Mutational analysis of a nanobody against TdiR

The target is the transcriptional regulatory protein TdiR: MNGVGAGDRASVCIVDDDASVRKSLANLLRSAGFGTFLFASGGEFLASDEAREAGCALLDLKMPGLGGLEIQRELALLGWGLPVICMSAHWNDDGLVQSMREGAVACLRKPFSEEALLEAIGLALRRR

The starting nanobody, numbered sequentially along its chain, is: DVQLVESGGGLVQAGGSLRLSCAASGFTFSRTIMYWGRQAPGKGREWVSGINPDGNITAYASSVKGRFTISRDNAKNTLYLQMNNLKPEDTALYYCVKRDIRRPPPSRRPYVEYYWGQGTQVTVSS

Predicted structure:
Amino acid sequence: MNGVGAGDRASVCIVDDDASVRKSLANLLRSAGFGTFLFASGGEFLASDEAREAGCALLDLKMPGLGGLEIQRELALLGWGLPVICMSAHWNDDGLVQSMREGAVACLRKPFSEEALLEAIGLALRRR
Amino acid sequence: DVQLVESGGGLVQAGGSLRLSCAASGFTFSRTIMYWGRQAPGKGREWVSGINPDGNITAYASSVKGRFTISRDNAKNTLYLQMNNLKPEDTALYYCVKRDIRRPPPSRRPYVEYYWGQGTQVTVSS
């Protein structure tokens, strides 16, 4: 059950198959006042009630099964208007360019600073 | 039983066009997100295009955008893919795919999975 209501700080979905990344991002965002919802796979994220209520989603582009691009396409078909920030560890990943072309608000190359992450989330929430 | 029966494949010259159809049964087609997927020789399965239940939201892989058009006729339980300006790299077995949500026992989270038809072959000669 989600407790988000009018005036509450937004919640952020974190979709990344690396448990240490999920934990690190959750700790950072929670300390900044955001609620967080964590998913190890795109399939679980896409079937979740949390994805319908969140202010934005952080999507790792490279995951087993459904990667970040596939998830973006699903979100578009669902019509929820959920803003997406993509993440990748790879400098020359054509997936970052494609993610932006398909409507991601921002793409962050790992490792990224707290400031860069919070700025991207701010941009995403203004689109909500 | 869910059935997805694809048709309309064939041999075509580069630059040509084909229209694929998928006759669907065994589920409420008009409430189901549908997709086309494909598998080229020696490669894994690839998402091609998707369409929401009402037909008013569509999405395409970048390799086919502008050339392929997905559509549906909910009265006929039929999914379509219009393929124009075909290229040799479009050669593949094309599948009709339905979105499904698996709801395991209460101790596990629901998750999205996909049901794939048997496919129809498209071969584009240079």

Nothing here is measured experimentally; all structures and effects on binding are computed predictions.

1. When Pro53Trp and Ile57Lys are introduced into the binder's CDR2, predicted binding is essentially unchanged. Trp53 reaches target Leu78, whereas proline has no stable partner, and Lys57 keeps isoleucine's contact with target Leu77 while adding Gly79. Losses elsewhere, including that between binder Ile33 and target Leu78, may offset these additions. The starting sequence remains the working design.

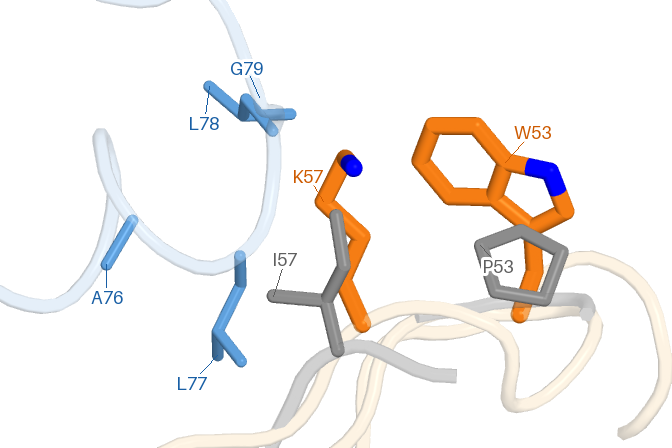
Pro53Trp and Ile57Lys beside target Leu77, Leu78 and Gly79, with old side chains gray, new ones orange and target residues blue. Throughout, dashed lines are the polar contacts of just the one model drawn; the text follows the consensus of the predictions, so the two can differ.

2. If the binder is given Pro53Trp with Arg102Val in CDR3, it is expected to bind better. Trp53 only grazes target Leu78, and position 102 has no lasting contact before or after, so the contacts do not explain the gain. Both mutations enter the working design.

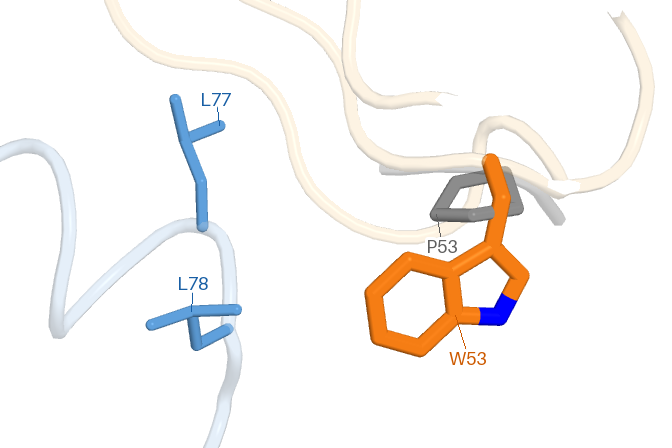
Pro53Trp beside target Leu77 and Leu78.

3. For Ile33Gln in CDR1 and Tyr111Leu in CDR3, the prediction is that binding deteriorates sharply. Gln33 largely gives up isoleucine's contact with target Leu78, plausibly because a polar amide suits leucine poorly. Leu111 still lies against target Gly43 and Glu44, but binder Arg109 and Tyr114 lose packing against target Glu44 and Glu74, respectively. Neither mutation is kept.

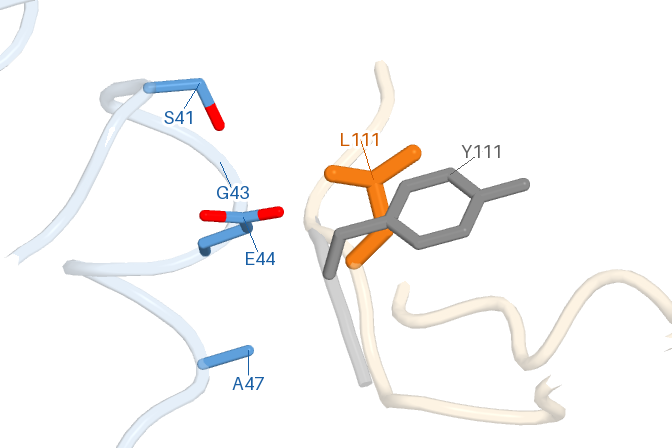
Tyr111Leu beside target Gly43 and Glu44.

4. The computed verdict on Gly50Arg, Asn52Gln and Ile57Leu in CDR2, with Arg109Ile in CDR3, is a large loss. In the working design, these CDR2 positions border target Leu77, while Arg109 rests on target Phe39 and Glu44. Crowding near Leu77 is conceivable, but the variant cannot be placed reliably on the target, so its contacts are unknown. It is discarded.

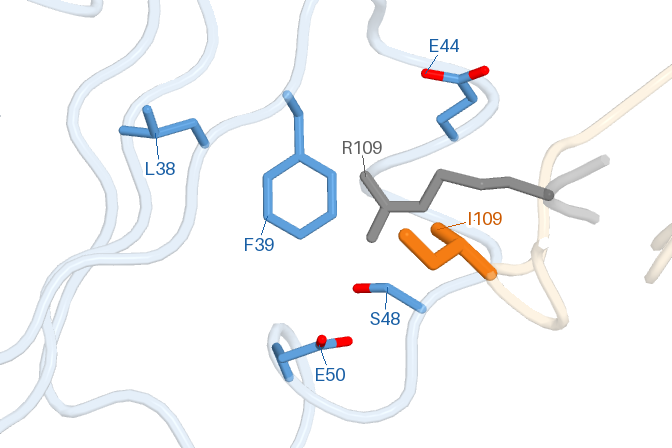
Arg109Ile, superimposed on the working design's pose, near target Phe39, Glu44 and Glu50.

5. The binder bearing Trp53Pro, Ile57Val, Arg99Tyr and Glu113Asp is predicted to fall far short of the working design. No dependable complex emerges, but neutral tyrosine cannot reproduce the salt bridge from CDR3 Arg99 to target Glu74. That is a plausible cause, although changes beside target Leu77 and Leu78 may contribute; binder Glu113 has no regular contact to lose. The working design stands.

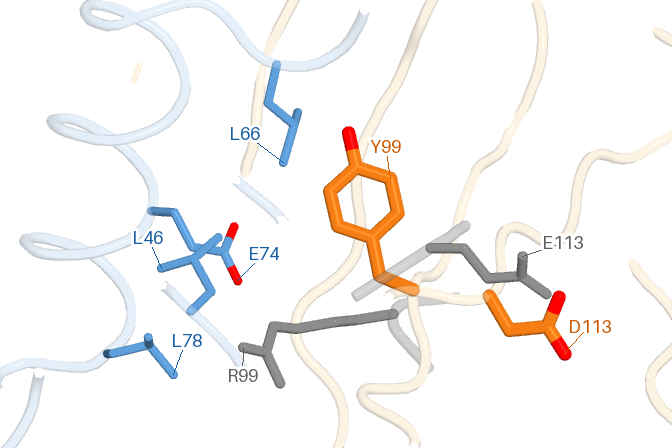
Arg99Tyr and Glu113Asp with target Leu46, Leu66, Glu74 and Leu78.

6. When Arg31Gly, Ile57Lys, Pro106Tyr and Tyr111Val are introduced, predicted binding improves. Lys57 extends from target Leu77 to Gly79, its long aliphatic stem presumably standing in for isoleucine. The smaller Val111 retains target Gly43 but releases Glu44, which now forms a hydrogen bond with binder Ser107. Positions 31 and 106 make no persistent contact in either form. No mutation can be credited alone, and all four are carried forward.

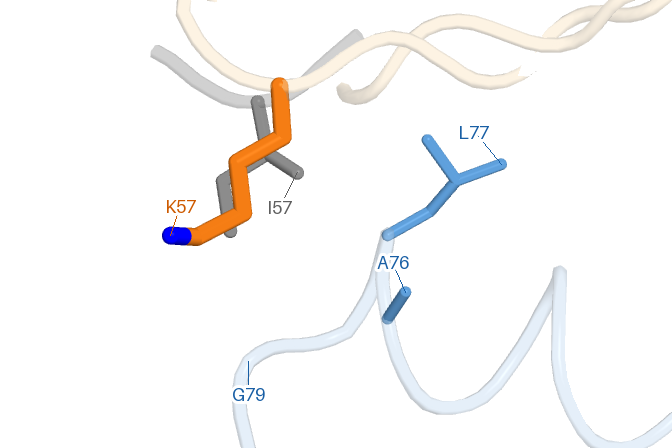
Ile57Lys beside target Ala76, Leu77 and Gly79.

7. Given Asn52Tyr and Val111Ser, the binder is expected to bind less well. Position 52 shifts from target Leu77 to Leu78, while binder Ile33 loses both leucines. Ser111 keeps target Gly43 and adds a hydrogen bond to the Glu44 backbone. This and other new hydrogen bonds apparently fail to repay the disturbed hydrophobic packing, and the pair is dropped.

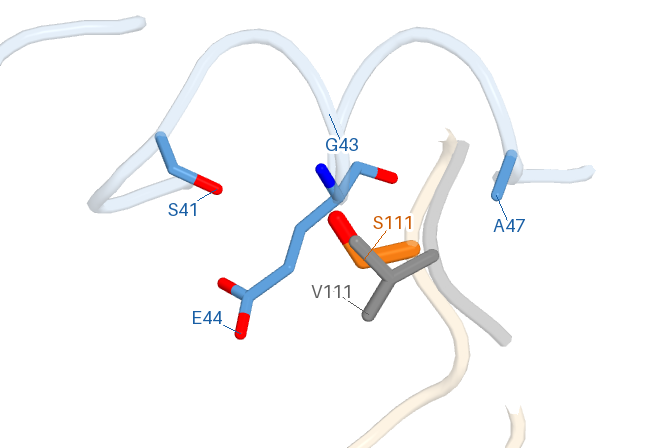
Val111Ser beside target Gly43 and Glu44.

8. The modelled result for Gly50Tyr and Arg99Tyr is a large loss. One puts a ring where glycine skims target Leu77; the other removes the charge paired with target Glu74. Either could be harmful, but the binding geometry is too uncertain to tell. Neither is retained.

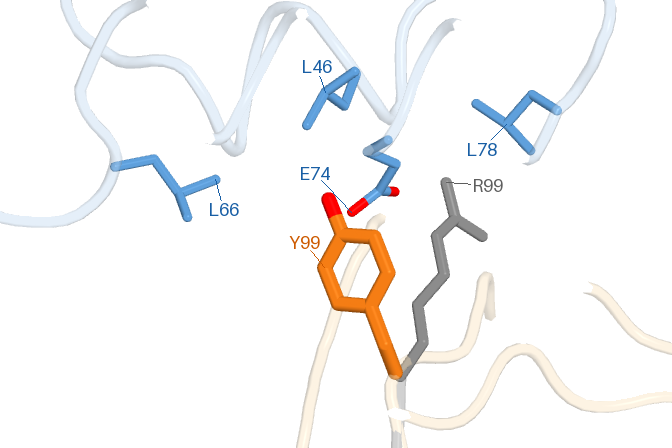
Arg99Tyr, superimposed on the working design's pose, near target Glu74 and Leu78.

9. The binder bearing Asp100Gln and Ser107Gly in CDR3 is predicted to outperform the working design. Neither new residue engages the target steadily, and the hydrogen bond from Ser107 to target Glu44 disappears, although binder Ala59 gains contact with target Leu77. The contacts thus explain little; removing a negative charge may suit this acidic site, or glycine may relax the loop. Both mutations are adopted.

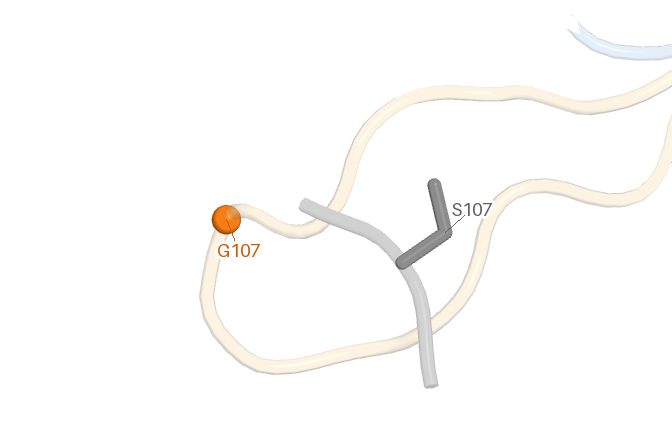
Ser107Gly, with the previous binder superimposed on the new pose and no target residue near enough to draw.

10. When Arg99Leu and Tyr114Ser are introduced, predicted binding is greatly weakened. Leu99 still touches target Glu74 but cannot form arginine's salt bridge. Ser114 loses tyrosine's hydrogen bond to that glutamate and its contact with target Leu66, suggesting that the hydroxyl needs the ring's reach. The working design is unchanged.

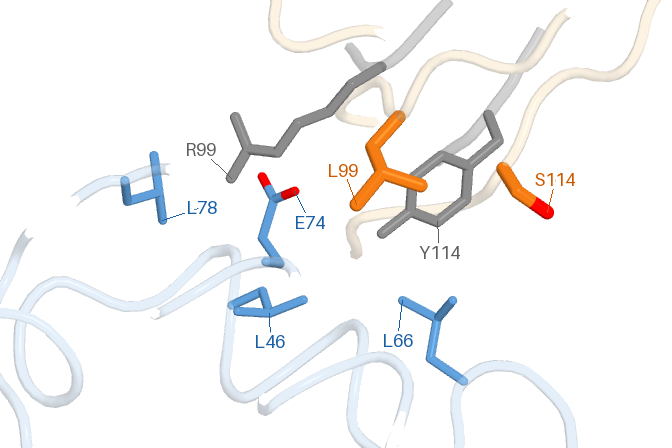
Arg99Leu and Tyr114Ser with target Leu66 and Glu74.

11. If the binder receives Tyr35Glu and Lys57Phe, it is expected to bind far worse. CDR1 Tyr35 ordinarily hydrogen-bonds to target Glu74 and, like binder Lys57, leans on target Leu77. A carboxylate at position 35 could repel Glu74, though without a trustworthy modelled complex this remains conjecture. The pair is set aside.

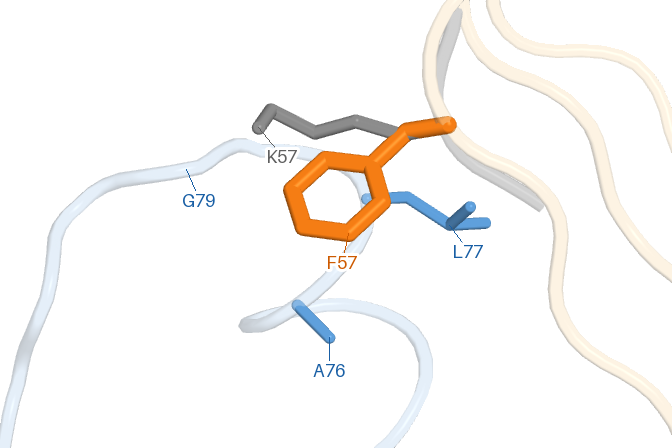
Lys57Phe, superimposed on the working design's pose, near target Leu77 and Gly79.

12. For Gly50Met and Ile101Leu, the upshot is that predicted binding deteriorates. Where glycine merely brushes target Leu77, Met50 spreads across Glu70, Arg73, Glu74 and Leu77, and Leu101 firms up a marginal contact with target Ala47. However, binder Tyr35 and Ala59 lose target Leu77, and binder Lys57 loses target Gly79. The added bulk seems to displace useful neighbors, and neither mutation is kept.

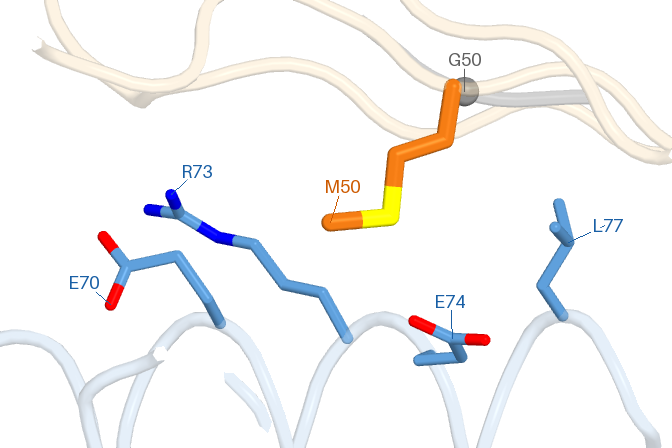
Gly50Met beside target Glu70, Arg73, Glu74 and Leu77.

13. The computed verdict on Tyr35Ser and Val112Leu is a loss. Ser35, probably too short, forfeits tyrosine's hydrogen bond to target Glu74 and its packing with Leu77. In CDR3, Leu112 preserves the backbone hydrogen bond to target Gly43 and the contact with Leu46, but no longer meets Ala47. The working design stands.

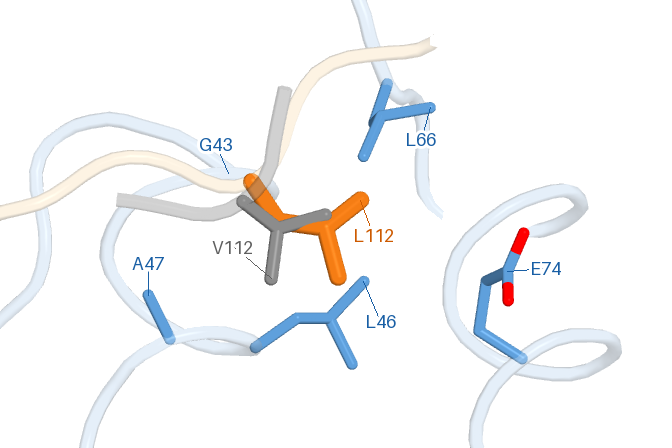
Val112Leu beside target Gly43, Leu46 and Ala47.

14. The binder bearing Trp53Phe, Ala59Gln, Arg99Asn and Val112Ala is predicted to underperform the working design by a wide margin. Asn99 reduces the salt bridge with target Glu74 to a hydrogen bond, and binder Tyr114 loses its own bond to that residue. Ala112 holds target Gly43 but falls short of Leu46 and Ala47. Phe53 has less contact with target Leu78 than tryptophan does, while Gln59 retains target Arg73 and Leu77. Lost charge pairing and thinner packing probably combine, and the design is discarded.

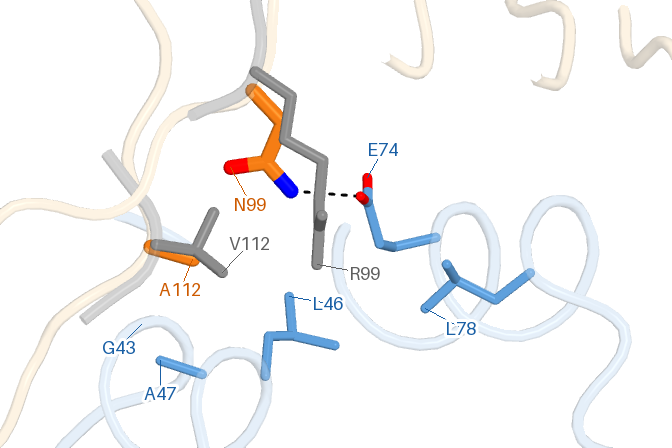
Val112Ala and Arg99Asn with target Gly43, Leu46, Ala47 and Glu74.

15. When Trp53Glu, Ile101Met, Arg109Ala and Val112Thr are introduced, predicted binding falls steeply. Glu53 leaves target Leu78, and Ala109 surrenders arginine's salt bridge to target Glu50 along with its packing against Phe39 and Glu44. Thr112, shaped like valine but more polar, keeps target Gly43 yet loses Leu46 and Ala47. Closer contact between Met101 and target Ala47 apparently cannot compensate. None is carried forward.

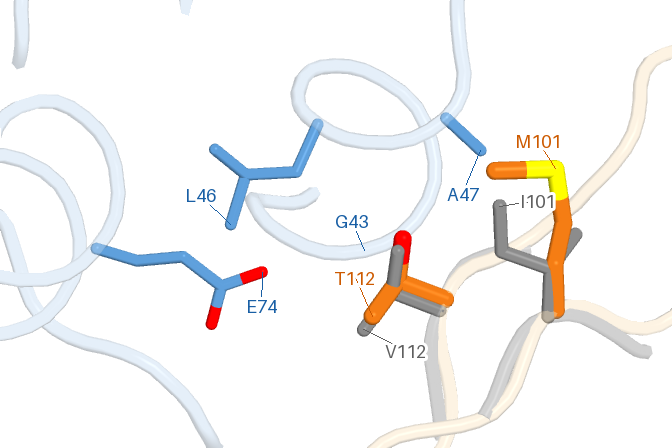
Val112Thr and Ile101Met with target Gly43, Leu46 and Ala47.

16. Given Ile33Leu, Tyr35Ile, Arg109Met and Pro110Arg, the binder is expected to bind worse. Leu33 keeps target Leu77 but not Leu78, and Ile35 lacks the hydroxyl that bonds to target Glu74. Met109 preserves arginine's packing without its salt bridge to target Glu50. Arg110, replacing a lightly engaged proline, pairs with target Asp49 and bonds to the Ala47 backbone, seemingly too little to cover these losses. The mutations are dropped.

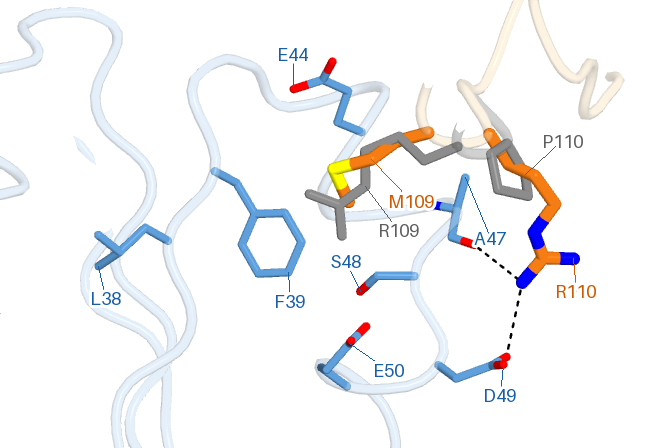
Arg109Met and Pro110Arg with target Phe39, Glu44, Ala47, Asp49 and Glu50.

17. For Gly50Lys, Arg109Lys, Val112Asp and Tyr114Ser, the prediction is that binding deteriorates severely. No reliable arrangement of the complex is found, so only the former contacts offer guidance. Asp112 would bring charge against nonpolar target Leu46 and Ala47, Ser114 removes the ring that reaches target Leu66, and Lys50 adds bulk near target Leu77. Lys109 conserves the charge facing target Glu50. The design is not retained.

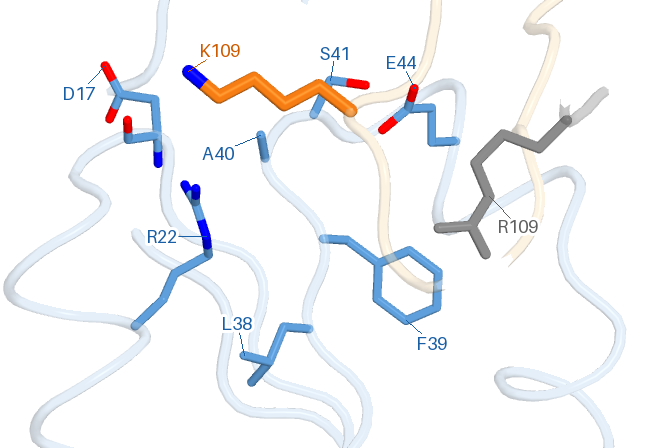
Arg109Lys, superimposed on the working design's pose, near target Leu38, Phe39 and Glu44.

The best overall is design 9, which has a confidently modelled interface and is predicted to bind far better than the starting nanobody. It carries Arg31Gly, Pro53Trp, Ile57Lys, Asp100Gln, Arg102Val, Pro106Tyr, Ser107Gly and Tyr111Val.

Its sequence is: DVQLVESGGGLVQAGGSLRLSCAASGFTFSGTIMYWGRQAPGKGREWVSGINWDGNKTAYASSVKGRFTISRDNAKNTLYLQMNNLKPEDTALYYCVKRQIVRPPYGRRPVVEYYWGQGTQVTVSS

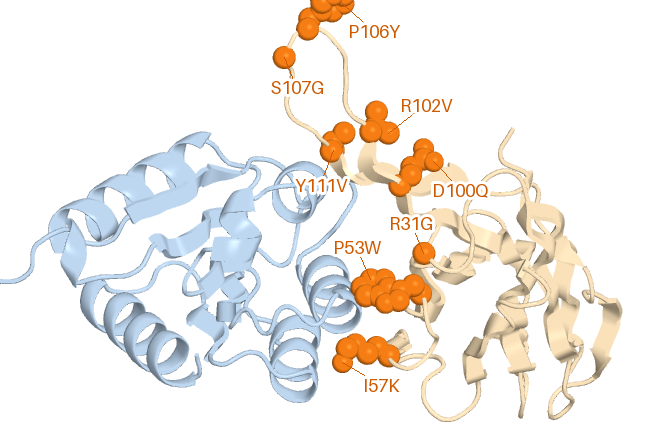
The final complex, with the target pale blue, the binder pale orange and side chains that differ from the start as orange spheres.

The predictions favor a binder that surrounds target Glu74 with a positive charge from Arg99 and hydroxyls from Tyr35 and Tyr114. Every design replacing any of these fares worse, and far worse whenever Arg99 or Tyr114 goes, although mutations always come in groups and individual roles are inferred. On the same helix, target Leu77 and Leu78 appear to want nonpolar cover, supplied by binder Ile33, Trp53, Ala59 and the stem of Lys57, with Asn52 alongside and glycine leaving room at position 50.

At the other contacted helix, the predictions favor binder Val112, whose backbone bonds to target Gly43 while its compact hydrophobic side chain meets Leu46 and Ala47. Valine also suffices at binder position 111, and Arg109 offers both length for target Phe39 and Glu44 and charge for Glu50. The changes to avoid, by these predictions, are removing either arginine's charge, shortening the tyrosines at 35 and 114, enlarging position 50, making position 33 or 112 polar, and adding new contacts at the expense of existing packing on the target's leucines.